# Editing a nanobody against a putative gamma-glutamylcyclotransferase

The surface this nanobody covers is a patch of strands and loops on a putative bacterial gamma-glutamylcyclotransferase, where hydrophobic side chains lie among polar and charged ones. All structures and binding outcomes here are computed, and none has been measured.

Target sequence: MRGPSGNSRPCSVAGDDLLFVYGTLMRGFRLHALLEGRATYLTEATTPGLLFDLGSYPAALKSATGKIRGEVYRLADPGLWRALDSAEGSQYHREQAGIEQASGGRVGAYVYWYVGPLDGAVPIPGGDYRAHAPVRSIHHR

Starting nanobody: QVQLVESGGALVQPGGSLRLSCAASGFTVNDYVMRWYRQAPGKEREWVAGMNAGSDRTSYEDSVKGRFTISRDDARNTVYLQMNSLKPEDTAVYYCNVVVDKEYWGQGTQVTVSS

This is the structural model for those sequences.
């Protein structure tokens, strides 16, 4: 076996154009339109962390525990980052994290991590927003 | 056992500075999002600042931006809130907060800003 610098293993591959989404940007949810025509769905995936429902959309807390389910996209349009940053707001920070793909293997992808208040937030069991959110939101497309 | 113990609260004059400490045990502070809240008499508890796990990314409530700084000392497993340019409106009990398996709070430390 050959490593890039002797016995050390490579870190997770950072995809500068990869985005992991876990809430209203996922397929079938109201903000998914921001990705249409500008990003390509790749796979379902998970990343370590805790997911909470803030009422209008979820918040992912970076954590060594827990698991968040979501989707990985490749952004075709670098300008989309500015729109996503604006839509997420000042209490979310975009940082790369290790992503376990349903298709197999690990990649690096950007995640919007929440560092703001949790007053009134409801934990989302299993980090699975799709299972948590009612189908009702789909009817209001 | 997850435990958070705040300290450093004091009586200070307006314009003064104070550093609060939150000593944590039962978990590694770098692995979790750490937060400060405060509660003034007769008011609901309000979020003040947060710091992401494993990084220097922070966010602040608007009225404290530029005056307060959250930080972490991993060797001491401690989170700090540096408070500068203190105002009477900053008078409150200050609480440290973390979510591990559930939400945990410290007992709080009193900050009083009075002329």
């Amino acid at each position: 076996m050959r490593g890039p610098s002797g016995n050390s293993r490579p870190c997770s591959v950072a995809g500068d154009d990869l985005l992991f989404v876990y809430g209203t940007l996922m397929r079938g949810f109201r903000l998914h339109a921001l990705l249409e025509g500008r990003a390509t769905y790749l796979t379902e995936a998970t990343t370590p962390g805790l997911l909470f429902d803030l009422g209008s959309y979820p918040a992912a807390l970076k954590s060594a525990t827990g698991k968040i389910r979501g989707e990985v996209y490749r952004l075709a349009d670098p300008g989309l980052w500015r729109a996503l940053d604006s839509a997420e707001g000042s209490q979310y920070h975009r940082e790369q994290a290790g992503i376990e793909q349903a298709s197999g293997g690990r990649v690096g992808a950007y995640v919007y991590w929440y560092v703001g208040p949790l007053d009134g937030a409801v934990p989302i069991p299993g980090g699975d927003y799709r299972a948590h959110a009612p189908v009702r939101s789909i009817h209001h497309r | 056992q997850v435990q958070l113990v705040e300290s450093g609260g004091a009586l200070v004059q307006p314009g003064g500075s104070l550093r609060l400490s939150c000593a944590a045990s039962g978990f590694t502070v770098n692995d979790y999002v750490m937060r400060w809240y405060r509660q003034a008499p007769g008011k609901e508890r309000e979020w003040v600042a947060g710091m992401n796990a494993g990084s220097d990314r922070t966010s602040y409530e608007d009225s404290v931006k530029g005056r307060f700084t959250i930080s972490r000392d991993d060797a001491r497993n401690t989170v700090y809130l540096q408070m500068n340019s203190l105002k009477p409106e900053d008078t409150a009990v200050y609480y440290c907060n973390v979510v591990v398996d559930k939400e945990y709070w410290g007992q709080g430390t009193q900050v009083t800003v009075s002329s």

Numbering runs sequentially along each chain, with no antibody scheme. Residues belong to the nanobody unless marked as the target's, and CDR1 to CDR3 are its variable loops. Each round edits the baseline, the best design so far, and is compared with it.

## Round 1: arginine in place of Ser59

Ser59, in CDR2, hydrogen bonds to the backbone of target Ser90. Predicted binding by the arginine variant trails that of the baseline, which stands. No reliable pose emerges, but the long, positive side chain may fit poorly here.

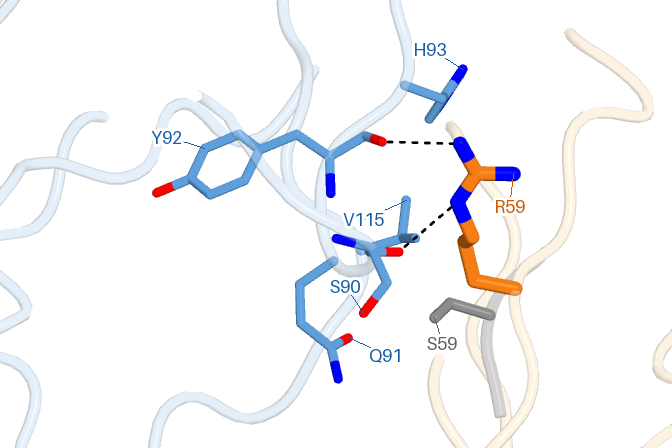
Arginine in place of Ser59 near target Ser90 and His93, with the old side chain gray, the new one orange and target residues blue. Throughout, dashed lines are the polar contacts of just the one model drawn; the text follows the consensus of the predictions, so the two can differ.

## Round 2: aspartate in place of Ser59

The same serine, with its bond to target Ser90, now gives way to a short acid. Upon this edit, the complex is predicted to form more readily, and the variant becomes the baseline. Asp59 only grazes target Ser90, Gln91, His93 and Val115, but framework Trp47 gains a hydrogen bond to the backbone of target Val115. The benefit may therefore be indirect.

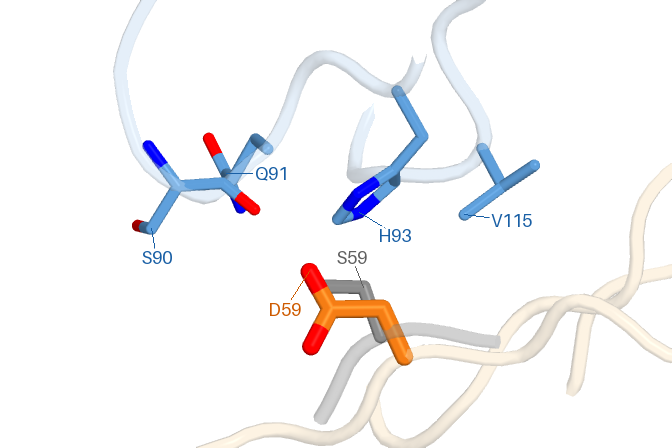
Aspartate in place of Ser59, beside target Ser90, Gln91, His93 and Val115.

## Round 3: alanine in place of Thr58

Thr58, in CDR2, has no persistent target contact in this baseline. Incorporating alanine is expected to boost affinity greatly, and the edit is kept. Ala58 has no persistent contact either, so the contacts leave the gain unexplained.

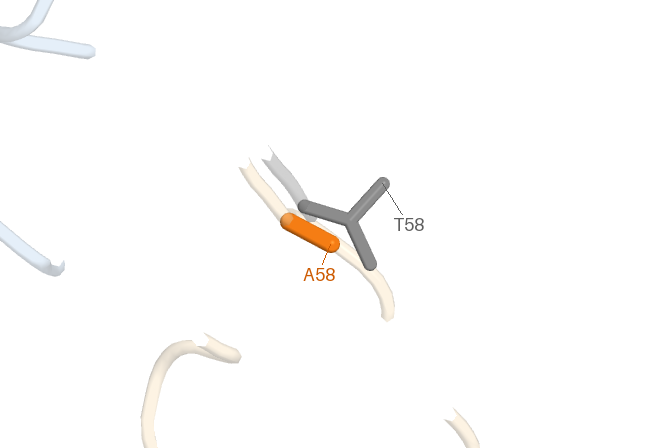
Alanine in place of Thr58, with no target residue near enough to draw.

## Round 4: asparagine in place of Tyr32, isoleucine in place of Val100

Tyr32, in CDR1, rests against target Ser63 and Thr65, while Val100, in CDR3, brushes target Leu50 and Thr65. Carrying both edits, the binder is predicted to attach far less firmly, and both are dropped. The model finds no dependable pose. Losing the aromatic ring or enlarging the valine could be responsible.

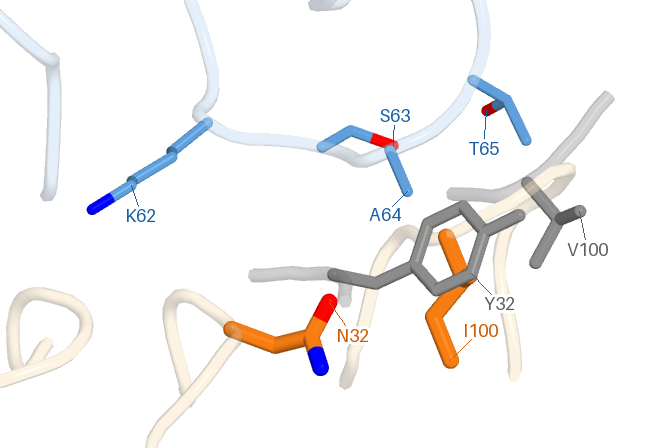
Asparagine in place of Tyr32 and isoleucine in place of Val100, with target Lys62 through Thr65.

## Round 5: leucine in place of Ser55

Ser55, in CDR2, hydrogen bonds to target Glu95. Computed binding by the leucine variant falls far behind that of the baseline, which stays. The pose is uncertain, but leucine cannot donate a side-chain hydrogen bond and would probably put hydrocarbon beside a charged carboxylate.

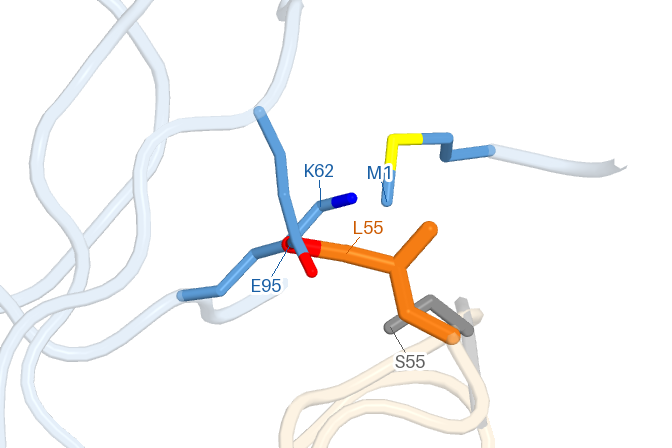
Leucine in place of Ser55, with target Met1, Lys62 and Glu95.

## Round 6: serine in place of Asp59, serine in place of Glu103

Asp59 lightly touches target Ser90, Gln91, His93 and Val115, and Glu103, in CDR3, makes no lasting contact. Upon these edits, the modelled complex forms more readily, and both enter the baseline.

Ser59 hydrogen bonds to target His93 and the backbone of target Ser90. The Ala58 backbone also bonds to target His93, while Arg57 loses its salt bridge to target Glu95. The new bonds may help, but neither edit can be credited alone, especially as aspartate outperformed serine in round 2.

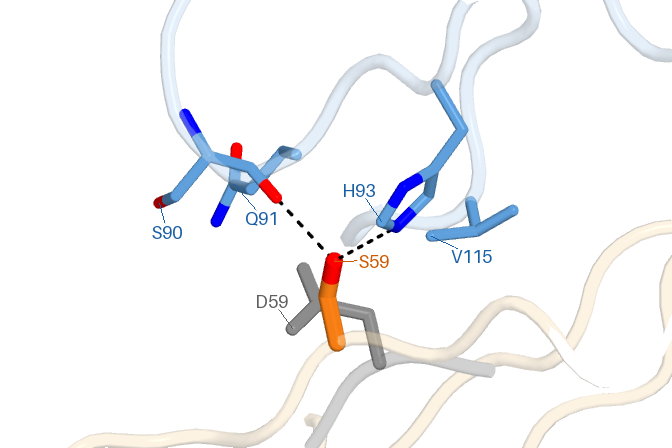
Serine in place of Asp59, beside target Ser90, Gln91, His93 and Val115.

## Round 7: arginine in place of Ser59

Ser59 now bonds to target Ser90 and His93, a different setting from round 1. Incorporating arginine is predicted to reduce affinity sharply, so serine stays. Arg59 lies against target Ser90, His93 and Val115 and bonds to the backbone of target Tyr92. However, Ala58 loses its bond to target His93, and Arg57 leaves target Glu95. The long side chain seems to gain contacts at its neighbors' expense.

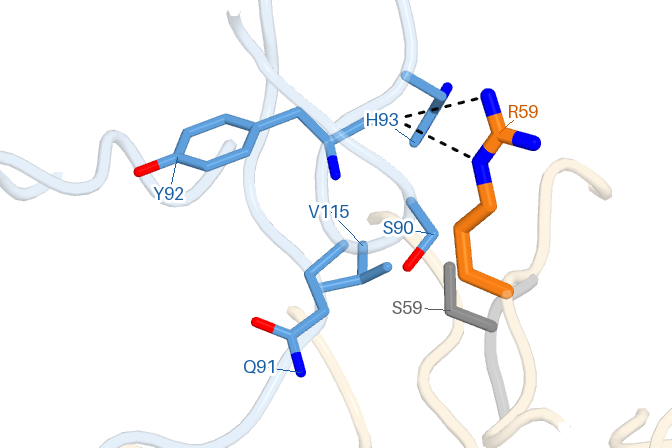
Arginine in place of Ser59, with target Ser90 through His93 and Val115.

## Round 8: arginine in place of Ser55

Ser55 offers its hydroxyl to target Glu95. Carrying arginine there, the binder is expected to attach much less firmly, and the edit is set aside. Despite their opposite charges, Arg55 leans on target Glu95 without a salt bridge. Tyr32, Asn52 and Arg57 lose packing against target Thr65, Lys62 and Glu95, respectively, suggesting that the extra bulk unsettles the interface.

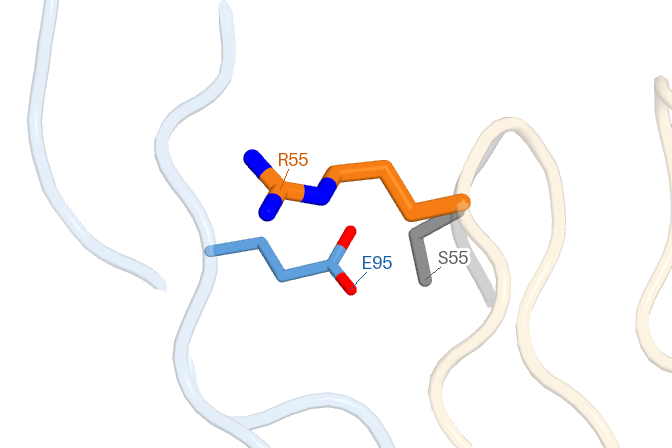
Arginine in place of Ser55, next to target Glu95.

## Round 9: serine in place of Arg57

Arg57, in CDR2, lies against target His93 and Glu95. Predicted binding by the serine variant surpasses that of the baseline, which it replaces. Ser57 keeps the contact with target His93 and adds a hydrogen bond to target Glu95. A short, well-placed donor apparently serves this carboxylate better than a flexible cation that has lost its salt bridge.

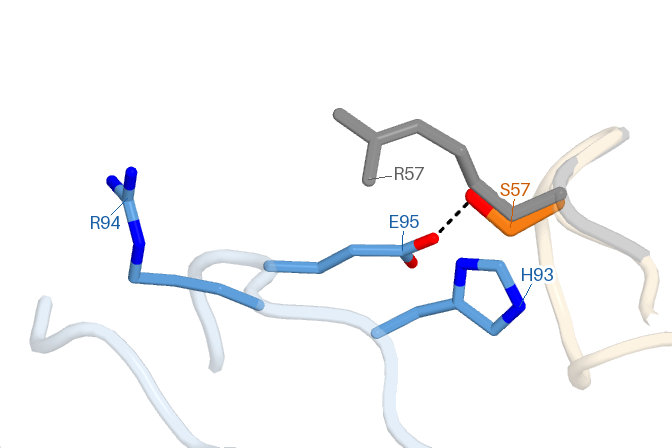
Serine in place of Arg57, with target His93, Arg94 and Glu95.

## Round 10: leucine in place of Asn52, threonine in place of Ala58

Asn52, in CDR2, nestles against target Lys62, Trp113 and Val115 and hydrogen bonds to target Glu95. The Ala58 backbone bonds to target His93. Upon these edits, the complex is computed to form far less readily, and neither is retained.

Leu52 preserves the packing but cannot bond to target Glu95. Thr58 keeps the backbone bond, while Trp47 loses its bond to target Val115. Either edit could be costly, since one removes a polar partner and the other reverses round 3.

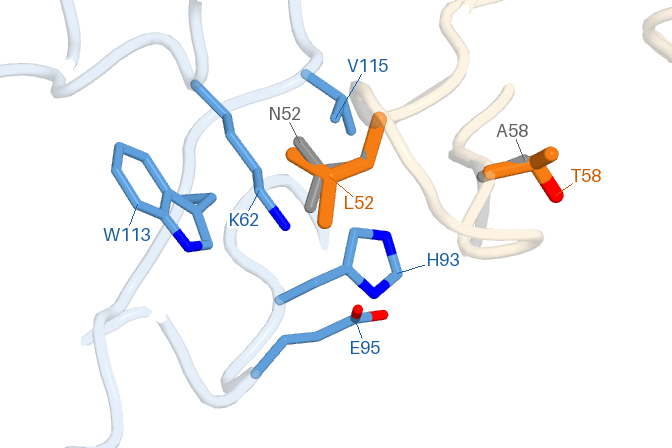
Leucine in place of Asn52 and threonine in place of Ala58, with target Lys62, His93, Glu95, Trp113 and Val115.

## Round 11: tyrosine in place of Val33

Val33, in CDR1, makes hydrophobic contact with target Leu61 and Val115. Incorporating tyrosine is predicted to lower affinity greatly, so valine remains. No convincing pose results, perhaps because the ring overfills a space suited to valine.

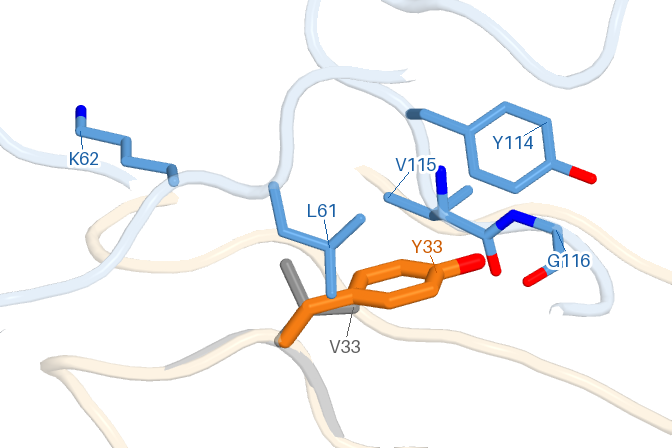
Tyrosine in place of Val33, overlaid on the earlier design's pose near target Leu61 and Val115.

## Round 12: lysine in place of Asn52

Asn52 bonds to target Glu95 while fitting against target Lys62, Trp113 and Val115. Carrying lysine, the binder is predicted to attach far less firmly, and the baseline holds. The variant has no trustworthy pose. Lysine could in principle pair with the glutamate, but it may be too long or be repelled by target Lys62.

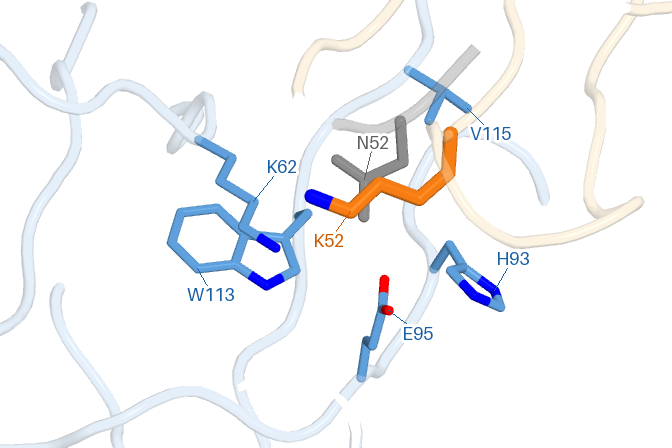
Lysine in place of Asn52, with target Lys62, His93, Glu95, Trp113 and Val115.

## Round 13: phenylalanine in place of Tyr32, alanine in place of Ser55

Each edit removes a hydroxyl. Tyr32 contacts target Ser63 and Thr65, and Ser55 bonds to target Glu95. Modelled binding by this variant trails the baseline's by a wide margin, and both edits are discarded. Phe32 retains only the contact with target Ser63, and Ala55 touches target Glu95 without bonding. The missing bond fits the other results at position 55, though either edit may contribute.

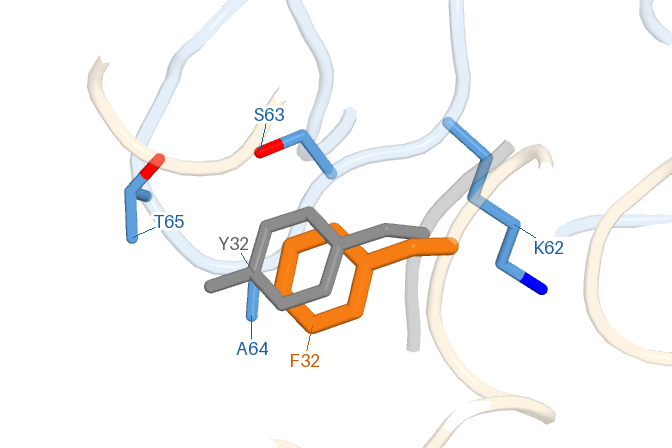
Phenylalanine in place of Tyr32, beside target Lys62 through Thr65.

## Round 14: valine in place of Ser57

Ser57 touches target His93 and bonds to target Glu95. Upon the edit to valine, the complex is expected to form much less readily, so serine is retained. Val57 still meets target His93 but cannot bond to the glutamate. Trp47 and Ala58 also lose their hydrogen bonds, and Asn52 parts from target Trp113. The branched, nonpolar side chain probably disturbs the surrounding fit.

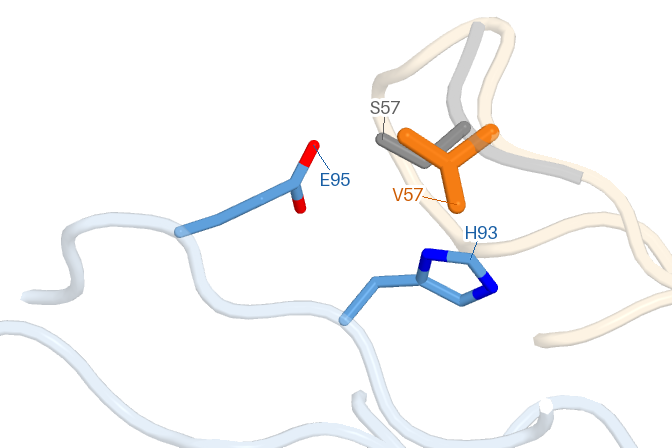
Valine in place of Ser57, with target His93 and Glu95.

## Round 15: alanine in place of Ser59

Ser59 bonds to target Ser90 and His93. Incorporating alanine is predicted to reduce affinity, and the baseline is unchanged. Ala59 merely skims the target, and Trp47 loses its bond to target Val115. Taken with the aspartate and arginine results, this suggests that the position suits a short, polar side chain.

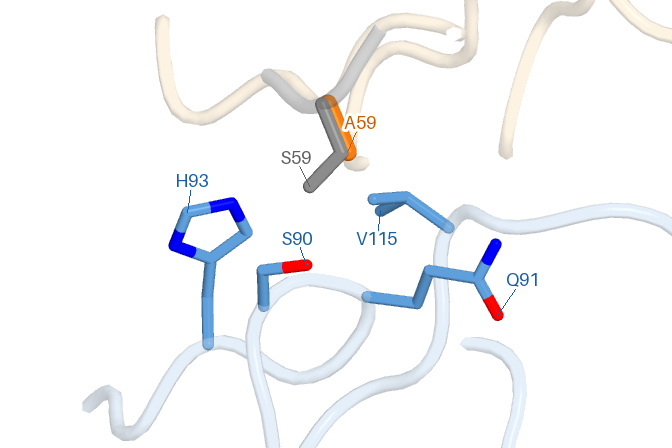
Alanine in place of Ser59, beside target Ser90, Gln91, His93 and Val115.

## Round 16: tyrosine in place of Gly50

Gly50, in CDR2, is in faint contact with target Val115. Carrying tyrosine, the binder is computed to attach far less firmly, so glycine stays. No pose is well supported, and there may simply be no room for a ring.

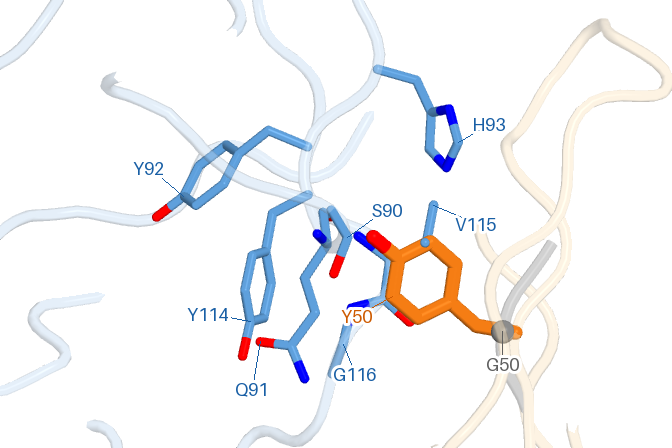
Tyrosine in place of Gly50, overlaid on the earlier design's pose near target His93, Tyr114 and Val115.

## Round 17: serine in place of Asp31

Asp31, in CDR1, rests on target Ala64, and their backbones hydrogen bond. Predicted binding by the serine variant resembles that of the baseline, which is kept. Ser31 loses the packing but preserves the bond, so the backbone probably matters more here than the side chain.

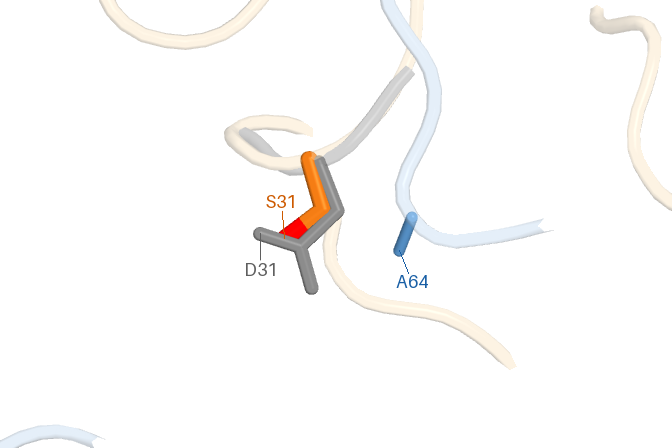
Serine in place of Asp31, next to target Ala64.

## Round 18: tyrosine in place of Met51

Met51, in CDR2, scarcely reaches target Val115. Upon the edit to tyrosine, the modelled complex forms far less readily, and methionine remains.

Tyr51 makes equally little contact, but its surroundings change. Asn30 and Asn52 gain hydrogen bonds to target Lys62, and Tyr32 gains one to target Ala64. Meanwhile, Asp31 loses its hold on target Ala64, and Val33 leaves target Leu61. The ring may shift CDR1 indirectly, at a cost the new bonds do not repay.

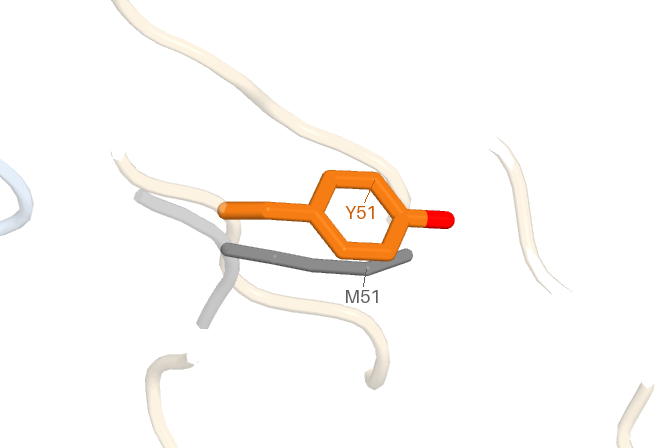
Tyrosine in place of Met51, with no target residue near enough to draw.

## What the target asks of a binder

The best design overall comes from round 9. It carries serine in place of Arg57, alanine in place of Thr58 and serine in place of Glu103, with position 59 back at serine. Its interface is modelled with confidence, and its predicted binding far exceeds the starting nanobody's.

Final nanobody: QVQLVESGGALVQPGGSLRLSCAASGFTVNDYVMRWYRQAPGKEREWVAGMNAGSDSASYEDSVKGRFTISRDDARNTVYLQMNSLKPEDTAVYYCNVVVDKSYWGQGTQVTVSS

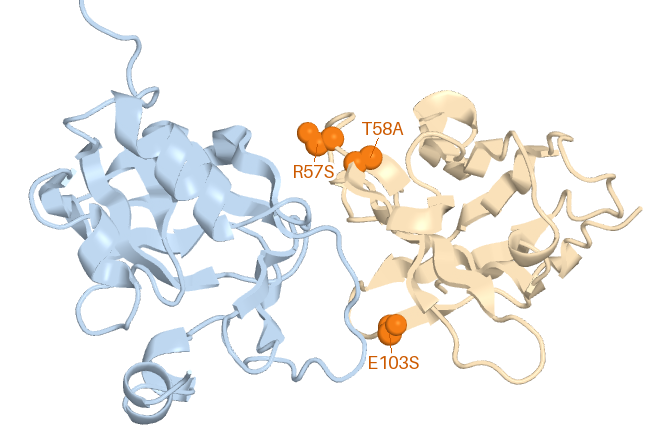
The final complex, with the target pale blue, the binder pale orange and side chains that differ from the start as orange spheres.

The predictions favor short hydrogen-bonding side chains in CDR2: Asn52, Ser55 and Ser57 around target Glu95, and Ser59 beside target Ser90 and His93. Aspartate can also serve at position 59. Alanine is preferred at position 58, although the contacts do not say why.

Compact Val33 suits target Leu61 and Val115, and Tyr32 covers target Ser63 and Thr65, though it was never edited alone. Position 31 contributes a backbone bond and accepts serine. Other contacts persist but are untested: Arg35, Tyr37 and Trp47 bond to the target backbone between Val115 and Leu118, Ala53 meets target Lys62, and Val99 lies against target Phe52 and Leu61.

The predictions disfavor tyrosine at positions 33, 50 and 51, long positive side chains at 52, 55, 57 and 59, and nonpolar replacements for the donors around target Glu95.